The target is a DUF6894 domain-containing protein from Methylobacterium sp. R2-1.

Target sequence: MPRFFFHLRTPDGFDQDDVGLDLAGVECAYLEAYAAVPAISADLLREKANPYRHTLEIMDASGNLLMELPFSEVLEERRQPSPPDQRRRWHEAQAEMERTACLIADVQAEQAALRATLAETKRLLAEARKATGRT

Starting antibody Fv, with heavy and light chains each numbered sequentially: VH: EVKLVESEGGLVQPGSSMKFSCTASGFSVRLQDMAWVRQVPGKGLEWVANIHRFFDITDYLDSLKSRFIISRDNAKNILYLQMSSLKSEDTATYYCARLSTISPDSYWGQGTTLTVSS VL: DIVMTQSQKFMSTSVGDRVSVTCKASQNIEDRLAWYQQKPGQSPKALIYSATDRYSGVPDRFTGSGSGTDFTLTINNVQSEDLAYFCQQYYGSKWTFGGGTKLEIK

Co-folded model of the target and the binder:
Amino acid sequence: MPRFFFHLRTPDGFDQDDVGLDLAGVECAYLEAYAAVPAISADLLREKANPYRHTLEIMDASGNLLMELPFSEVLEERRQPSPPDQRRRWHEAQAEMERTACLIADVQAEQAALRATLAETKRLLAEARKATGRT
Amino acid sequence: EVKLVESEGGLVQPGSSMKFSCTASGFSVRLQDMAWVRQVPGKGLEWVANIHRFFDITDYLDSLKSRFIISRDNAKNILYLQMSSLKSEDTATYYCARLSTISPDSYWGQGTTLTVSS
Amino acid sequence: DIVMTQSQKFMSTSVGDRVSVTCKASQNIEDRLAWYQQKPGQSPKALIYSATDRYSGVPDRFTGSGSGTDFTLTINNVQSEDLAYFCQQYYGSKWTFGGGTKLEIK
């Protein structure tokens, strides 16, 4: 799975993400970041920082900037009353379905890794039985 | 000031469950990468689990994934490690850590000892 | 998983000496390496990040070098309290530590 880095640009500087997250694609990275902004903003307010002066920058492992996510844009979109707009409701439903698909892909990748580990464990047990049978 | 304080350790029997807590002060646990690291006598440090900053996405040492759960309560500013089906090889000192790979500060608690013995 | 190897588990030295602790990664980890010090009965203390950069308050007698797969922590003017040193990679999502190098002060 590709790795994405979530850097935080702040008034005081650049808070670099050296760890990153393995996610199915840049769409998954965007949806995770977008969904996280309100909670990050609440924590920033508790630390007496202004969330509107912050931006998440999503980069790949090569350091290419893939997306910028200004907190002001995310928070303003979420503060606006939802008009009775079927196209907006459809767009929000699509985003939720895509986030769910990303989570399913992550679970499937973990299941595949577990199956590979179990196969290797069976192979190592067979090797150990062969070694002890010679003594 | 940044401070991490782990809950009291203990002696438990194999198959038991236990939950460690780590109370953080001076920073918000959501805004930092938080981890549990253990040290088994005669072995070096072993990463157990981490919870990624900003997100509730967790990662585990593969052998522990089915038995250990890292979580946090952002309102109380507490990091947790829930441990189940404990084995003698889980006997170790457990550290709560804020691991910052860029910041000049990296903070660890004083450690809490789990002993799993029949 | 990325395996971190510290080939020397023990090193004998004397107060005032210069020693080098080595760490080898099983794959290229760029500069995503940290060094830790641990004294008996204490939690680990971070010394170096990004292979070469000292954490705040770390004396300049500690110097990190290397990149890719081969890394070195150089300790100048070894003191009687210098005990065990661990490398740690944070290139992958599953962080791993070296087995550690313990200094035996003569």

Every structure and outcome here is a computed prediction, and none has been confirmed by experiment.

Heavy His52 rests against the target's Val19 and Leu21, while heavy Ser103 makes no lasting contact. What follows from heavy H52Y and S103L?

Prediction: The modelled interface improves, and this variant becomes the template. Tyr52 meets the same residues and Leu103 stays clear of the target, so the contacts leave the gain unexplained.

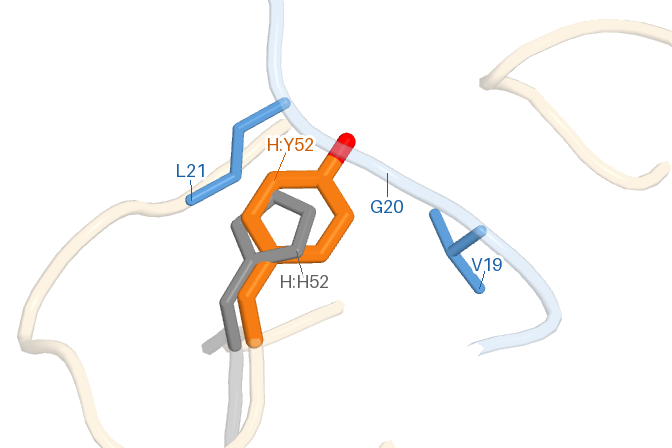
Heavy H52Y beside target Val19 and Leu21, with the old side chain gray, the new one orange and target residues blue. Here and below, any dashes link polar atoms that lie close in one sampled model; the text follows the consensus of the predictions, so the two can differ.

Heavy Tyr52 covers target Val19 and Leu21, and heavy Phe54 lies against target Leu8, Ile40 and Leu56. How do heavy Y52R and F54V fare?

Prediction: Predicted affinity falls sharply, and the template stays. No reliable placement emerges. Both hydrophobic patches lose an aromatic partner, and either loss could be responsible.

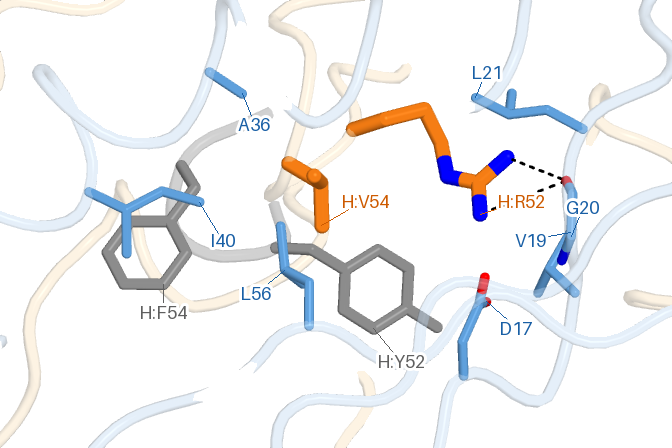
Heavy F54V and Y52R near target Val19, Leu21, Ile40 and Leu56.

Heavy Arg30 forms a salt bridge with target Asp43, heavy Tyr52 and Ile57 share target Leu21, and heavy Asp105 has no stable partner. What about heavy R30E, Y52K, I57R and D105N?

Prediction: The variant scores far below the template, and its position on the target is uncertain. Glu30 would plausibly repel Asp43, while Lys52 and Arg57 would bring charges to a hydrophobic surface.

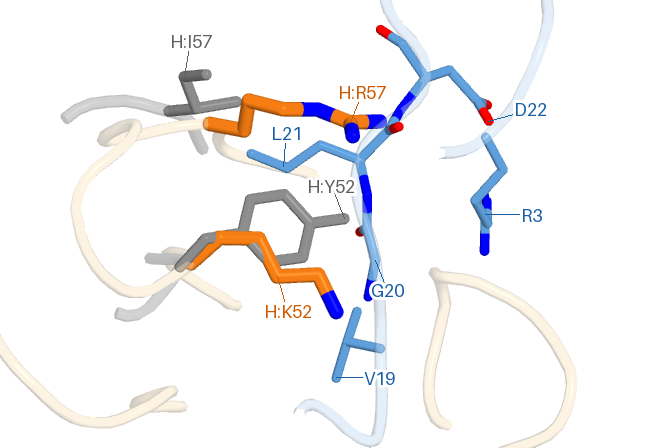
Heavy I57R and Y52K overlaid on the template's pose near target Val19 and Leu21.

Light Gly92 only grazes target Arg3. What if light G92Y accompanies heavy Y52R, which replaces the ring on target Val19 and Leu21?

Prediction: Predicted binding is much weaker, so neither is kept. Heavy Arg52 gains a salt bridge to target Asp17 and retains Val19 but leaves Leu21; light Tyr92 finds no steady partner. A ring may suit this site better than a flexible, charged chain, though the light mutation could contribute.

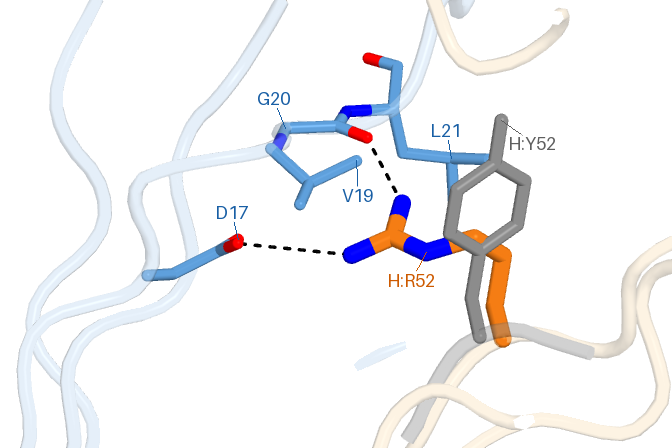
Heavy Y52R with target Asp17, Val19 and Leu21.

Heavy Arg53 makes a salt bridge with target Asp15 and hydrogen bonds to the backbone of target Phe6 and Asp15. Heavy Ile57 touches target Leu21, light Trp95 touches target Val19, and heavy Ser100 has no regular contact. Where do heavy R53S, I57F and S100Y with light W95I lead?

Prediction: The modelled interface deteriorates badly, leaving no dependable pose and the template unchanged. Serine is probably too short to replace arginine's bonds, although the other mutations may share the blame.

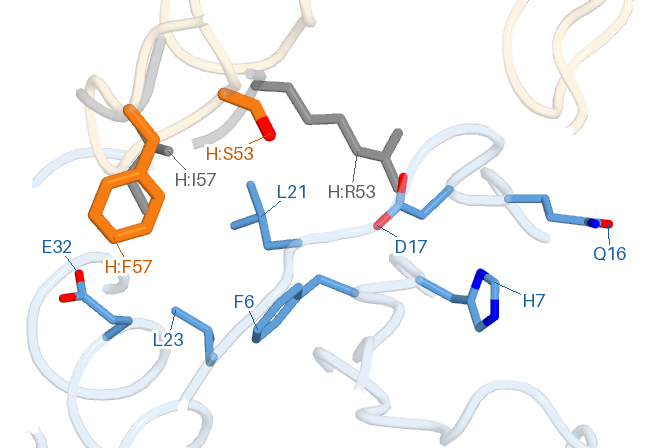
Heavy R53S and I57F superposed on the template's pose near target Phe6, Asp17 and Leu21.

Heavy Leu31 contacts target Ile40 and Asp43, and heavy Phe55 nestles among target Phe6, Leu21, Glu32, Ala33 and Ala36. What do heavy L31N and F55Y do?

Prediction: Predicted affinity decreases steeply, and both are dropped. The variant cannot be placed with confidence. Each mutation adds a polar group to largely nonpolar packing, where it may lack a hydrogen-bond partner.

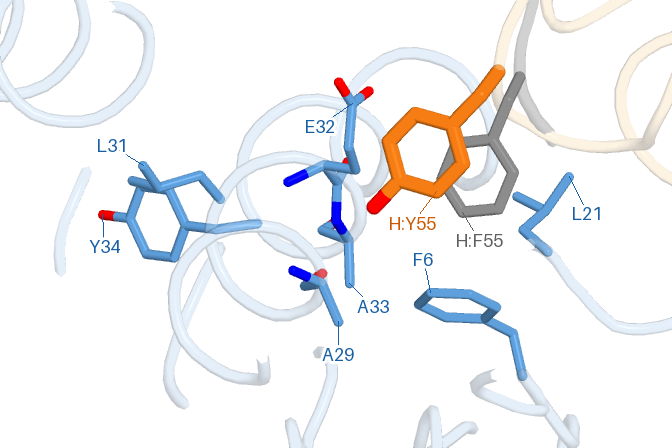
Heavy F55Y laid onto the template's pose among target Phe6, Leu21, Glu32 and Ala33.

Heavy Ser28 hydrogen-bonds to target Glu47, and heavy Arg30 pairs with target Asp43. How do heavy S28N and R30H compare?

Prediction: Predicted binding is essentially unchanged, and the template stands. Asn28 hydrogen-bonds to Glu47 and His30 to Asp43, though heavy Leu31 leaves Asp43. These helix carboxylates seem content with other hydrogen-bond donors.

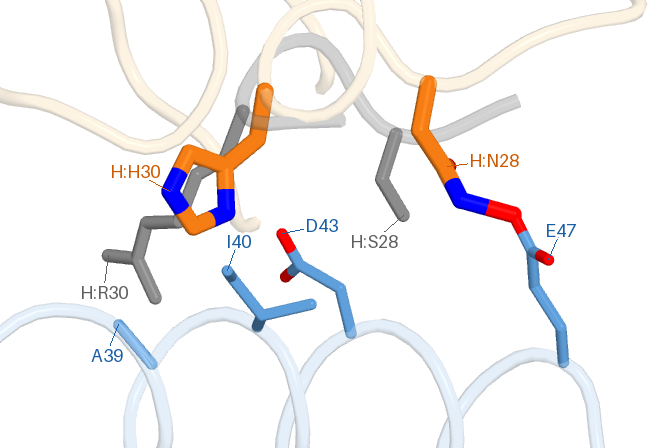
Heavy R30H and S28N facing target Ala39, Ile40, Asp43 and Glu47.

Heavy Arg53 engages target Asp15 and the neighboring strand's backbone, and light Gly92 brushes target Arg3. What comes of heavy R53K with light G92N?

Prediction: This variant scores below the template and is set aside. Lys53 switches to target Asp17 and the Gln16 backbone, and heavy Leu31 loses target Asp43; light Asn92 still just brushes Arg3. Charge alone appears insufficient, since arginine's branched tip can donate hydrogen bonds across a wider span.

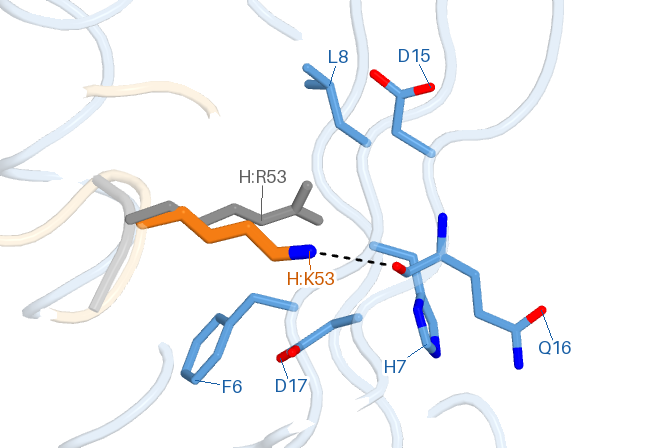
Heavy R53K near target Phe6, Asp15, Gln16 and Asp17.

Heavy Phe55 sits between target Phe6, Leu21 and the helix, whereas heavy Leu103 has no persistent contact. What is the effect of heavy F55H and L103I?

Prediction: Predicted affinity drops heavily, with no trustworthy pose, and the template remains. Histidine's smaller, more polar ring probably suits this pocket poorly, although Ile103 might alter its own loop.

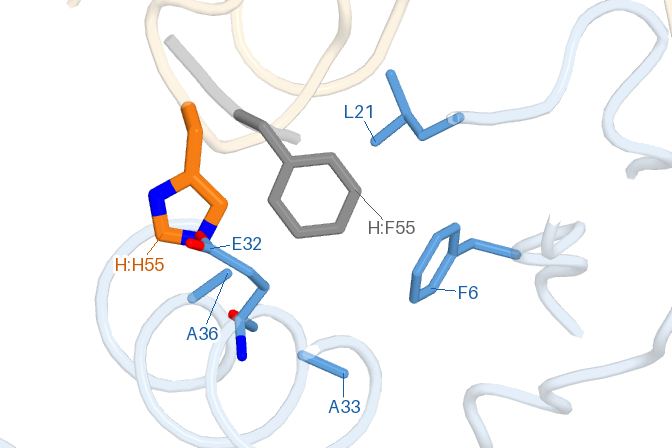
Heavy F55H overlaid on the template's pose beside target Phe6, Leu21 and Ala36.

Heavy Ser28 bonds to target Glu47, heavy Leu31 meets target Ile40 and Asp43, heavy Asp33 lies near the like-charged target Asp17, and heavy Phe55 occupies the pocket by target Phe6. What happens with heavy S28F, L31I, D33K and F55V?

Prediction: The variant scores well below the template and is discarded. On the target, Phe28 touches Glu47 without hydrogen bonding, Ile31 loses its contacts, and Val55 keeps only Glu32. Lys33 reaches Val19, which heavy Tyr52 and light Trp95 leave. Tyr52 gains hydrogen bonds, but the lost packing likely outweighs them.

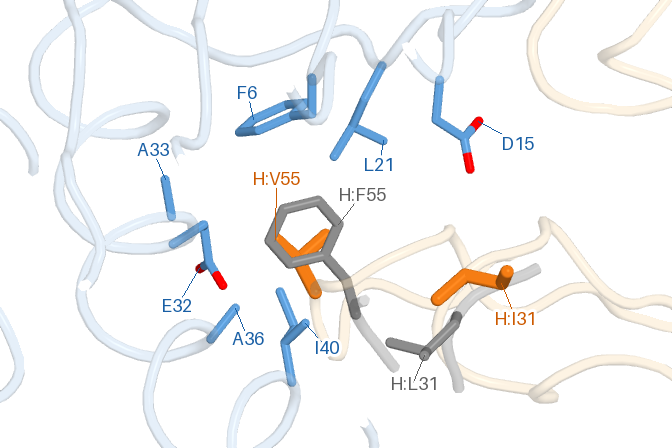
Heavy F55V and L31I with target Phe6, Leu21, Glu32 and Ile40.

Heavy Arg53 bonds to target Phe6 and Asp15, and heavy Phe54 presses on target Leu8, Ile40 and Leu56. How does the design respond to heavy R53Y and F54L?

Prediction: Predicted binding is far weaker, so the template holds. No convincing arrangement is found. Tyrosine cannot form the salt bridge, and leucine may underfill the hydrophobic site.

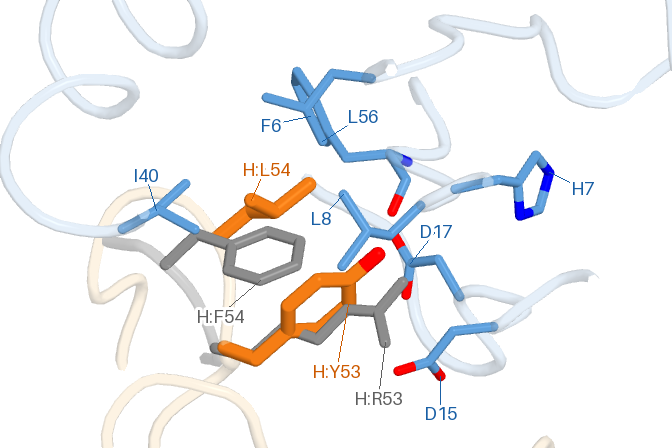
Heavy R53Y and F54L superposed on the template's pose near target Leu8, Asp15 and Ile40.

Heavy Arg53, Phe54 and Phe55 meet target Asp15, Ile40 and Phe6 respectively, and light Trp95 meets target Val19. What about heavy R53N, F54W and F55M with light W95Y?

Prediction: The modelled interface deteriorates severely, the pose is unresolved, and nothing carries forward. Asn53 lacks charge and reach, and the other replacements suggest that shape may matter alongside hydrophobicity.

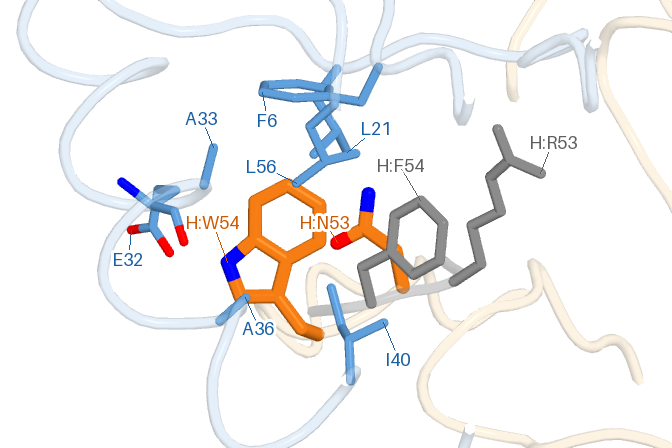
Heavy F54W and R53N laid onto the template's pose near target Phe6, Ile40 and Leu56.

Heavy Ile57 leans on target Leu21, and heavy Thr101 hydrogen-bonds to target Asp18. What results from heavy I57M and T101K?

Prediction: Predicted affinity holds about level, and the template is retained. Met57 additionally reaches target Leu23 and Glu32, while Lys101 touches Asp18 without hydrogen bonding. Either both positions are tolerant or the effects cancel.

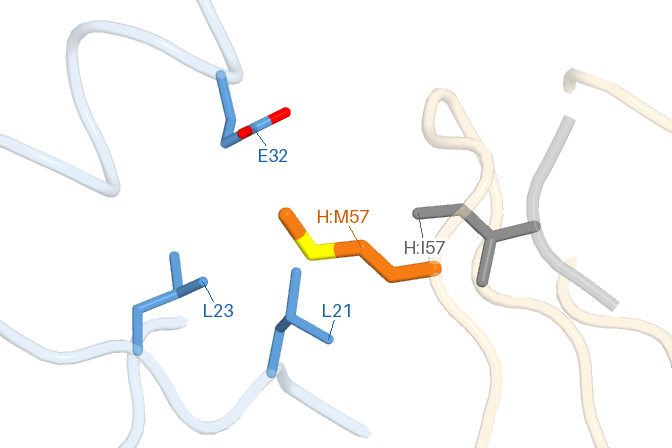
Heavy I57M with target Leu21, Leu23 and Glu32.

Heavy Phe27 skims target Glu47, and heavy Asp33 sits close to target Asp17. What do heavy F27Y and D33N bring?

Prediction: Predicted affinity rises, making this the template. Tyr27 still only skims Glu47, Asn33 lightly touches the target's Asp17 loop, and heavy Tyr52 gains target Phe6 and a hydrogen bond to Asp17. Relief of charge repulsion is a likely reason. The earlier D33K also removed that acid, but with a longer side chain and alongside lost packing.

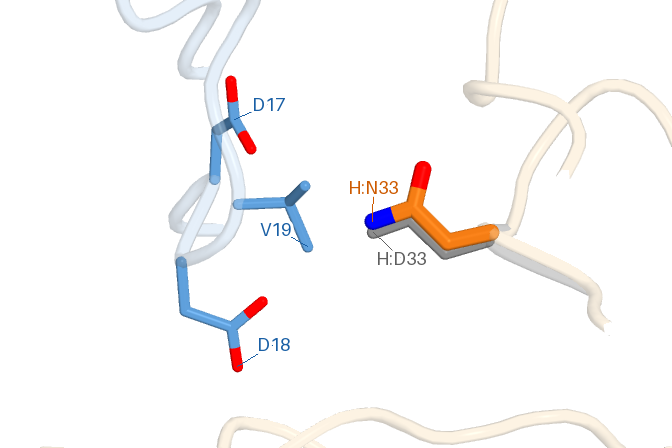
Heavy D33N beside target Asp17, Asp18 and Val19.

Heavy Ser28 and Thr101 hydrogen-bond to target Glu47 and Asp18 respectively, while heavy Gln32 and light Gly92 graze target Asp15 and Arg3. How do heavy S28K, Q32R and T101G with light G92N fare?

Prediction: Predicted affinity increases, and the variant becomes the template. Arg32 forms a salt bridge with Glu47, and heavy Leu31 gains target Ile40, Leu44 and Glu47. Lys28 keeps the backbone bond to Glu47 but approaches the like-charged target Arg46. Gly101 gives up its hydrogen bonds, heavy Tyr52 loses its recent gains, and light Asn92 has no stable contact. A firmer hold on the helix may outweigh these costs.

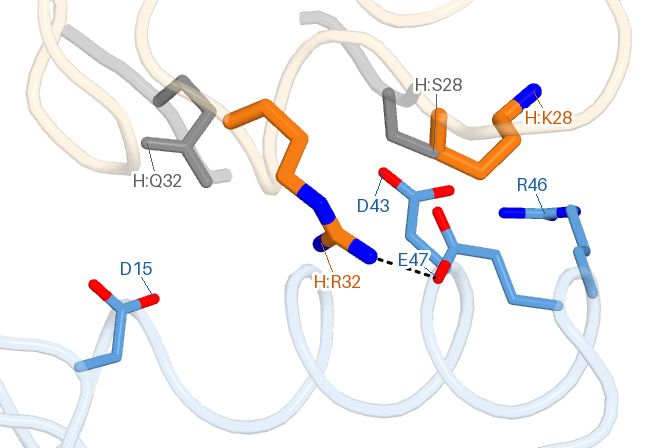
Heavy S28K and Q32R near target Asp43, Arg46 and Glu47.

This last template is the best design overall, with a confidently modelled interface and much stronger predicted binding than the start. It carries heavy F27Y, S28K, Q32R, D33N, H52Y, T101G and S103L, plus light G92N.

Final sequence: VH: EVKLVESEGGLVQPGSSMKFSCTASGYKVRLRNMAWVRQVPGKGLEWVANIYRFFDITDYLDSLKSRFIISRDNAKNILYLQMSSLKSEDTATYYCARLSGILPDSYWGQGTTLTVSS VL: DIVMTQSQKFMSTSVGDRVSVTCKASQNIEDRLAWYQQKPGQSPKALIYSATDRYSGVPDRFTGSGSGTDFTLTINNVQSEDLAYFCQQYYNSKWTFGGGTKLEIK

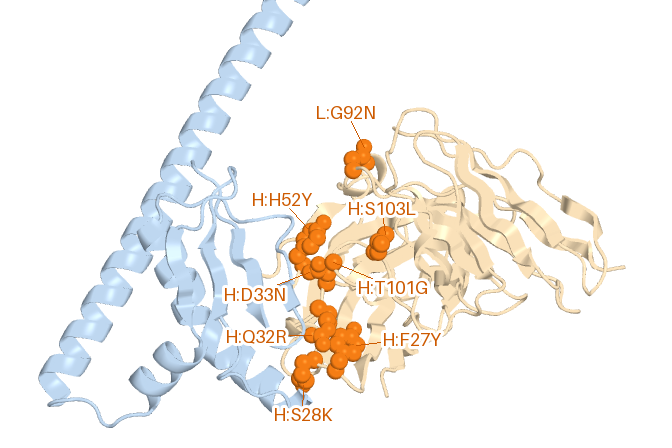
The final complex, with the target pale blue, the binder pale orange and side chains that differ from the start as orange spheres.

What, then, does this target want? No mutation was tried alone, but the predictions favor an interface led by the heavy chain. At its center, heavy Arg53 bonds to target Asp15 and the strand backbone, heavy Phe54 covers target Leu8 and Ile40, and heavy Phe55 fills the pocket by target Phe6, Leu21 and Ala36. Every variant that alters this trio scores lower.

Around it, the predictions favor an aromatic ring at heavy 52 over target Val19, a neutral amide at heavy 33, and hydrophobic side chains at heavy 31 and 57. Along the helix, they favor a cation or hydrogen-bond donor at heavy 30 for target Asp43, and arginine at heavy 32 for target Glu47. Heavy 28 and 101 appear more permissive. They argue against acids facing target Asp17 or Asp43, long cations at heavy 52, and smaller or more polar replacements for either central phenylalanine.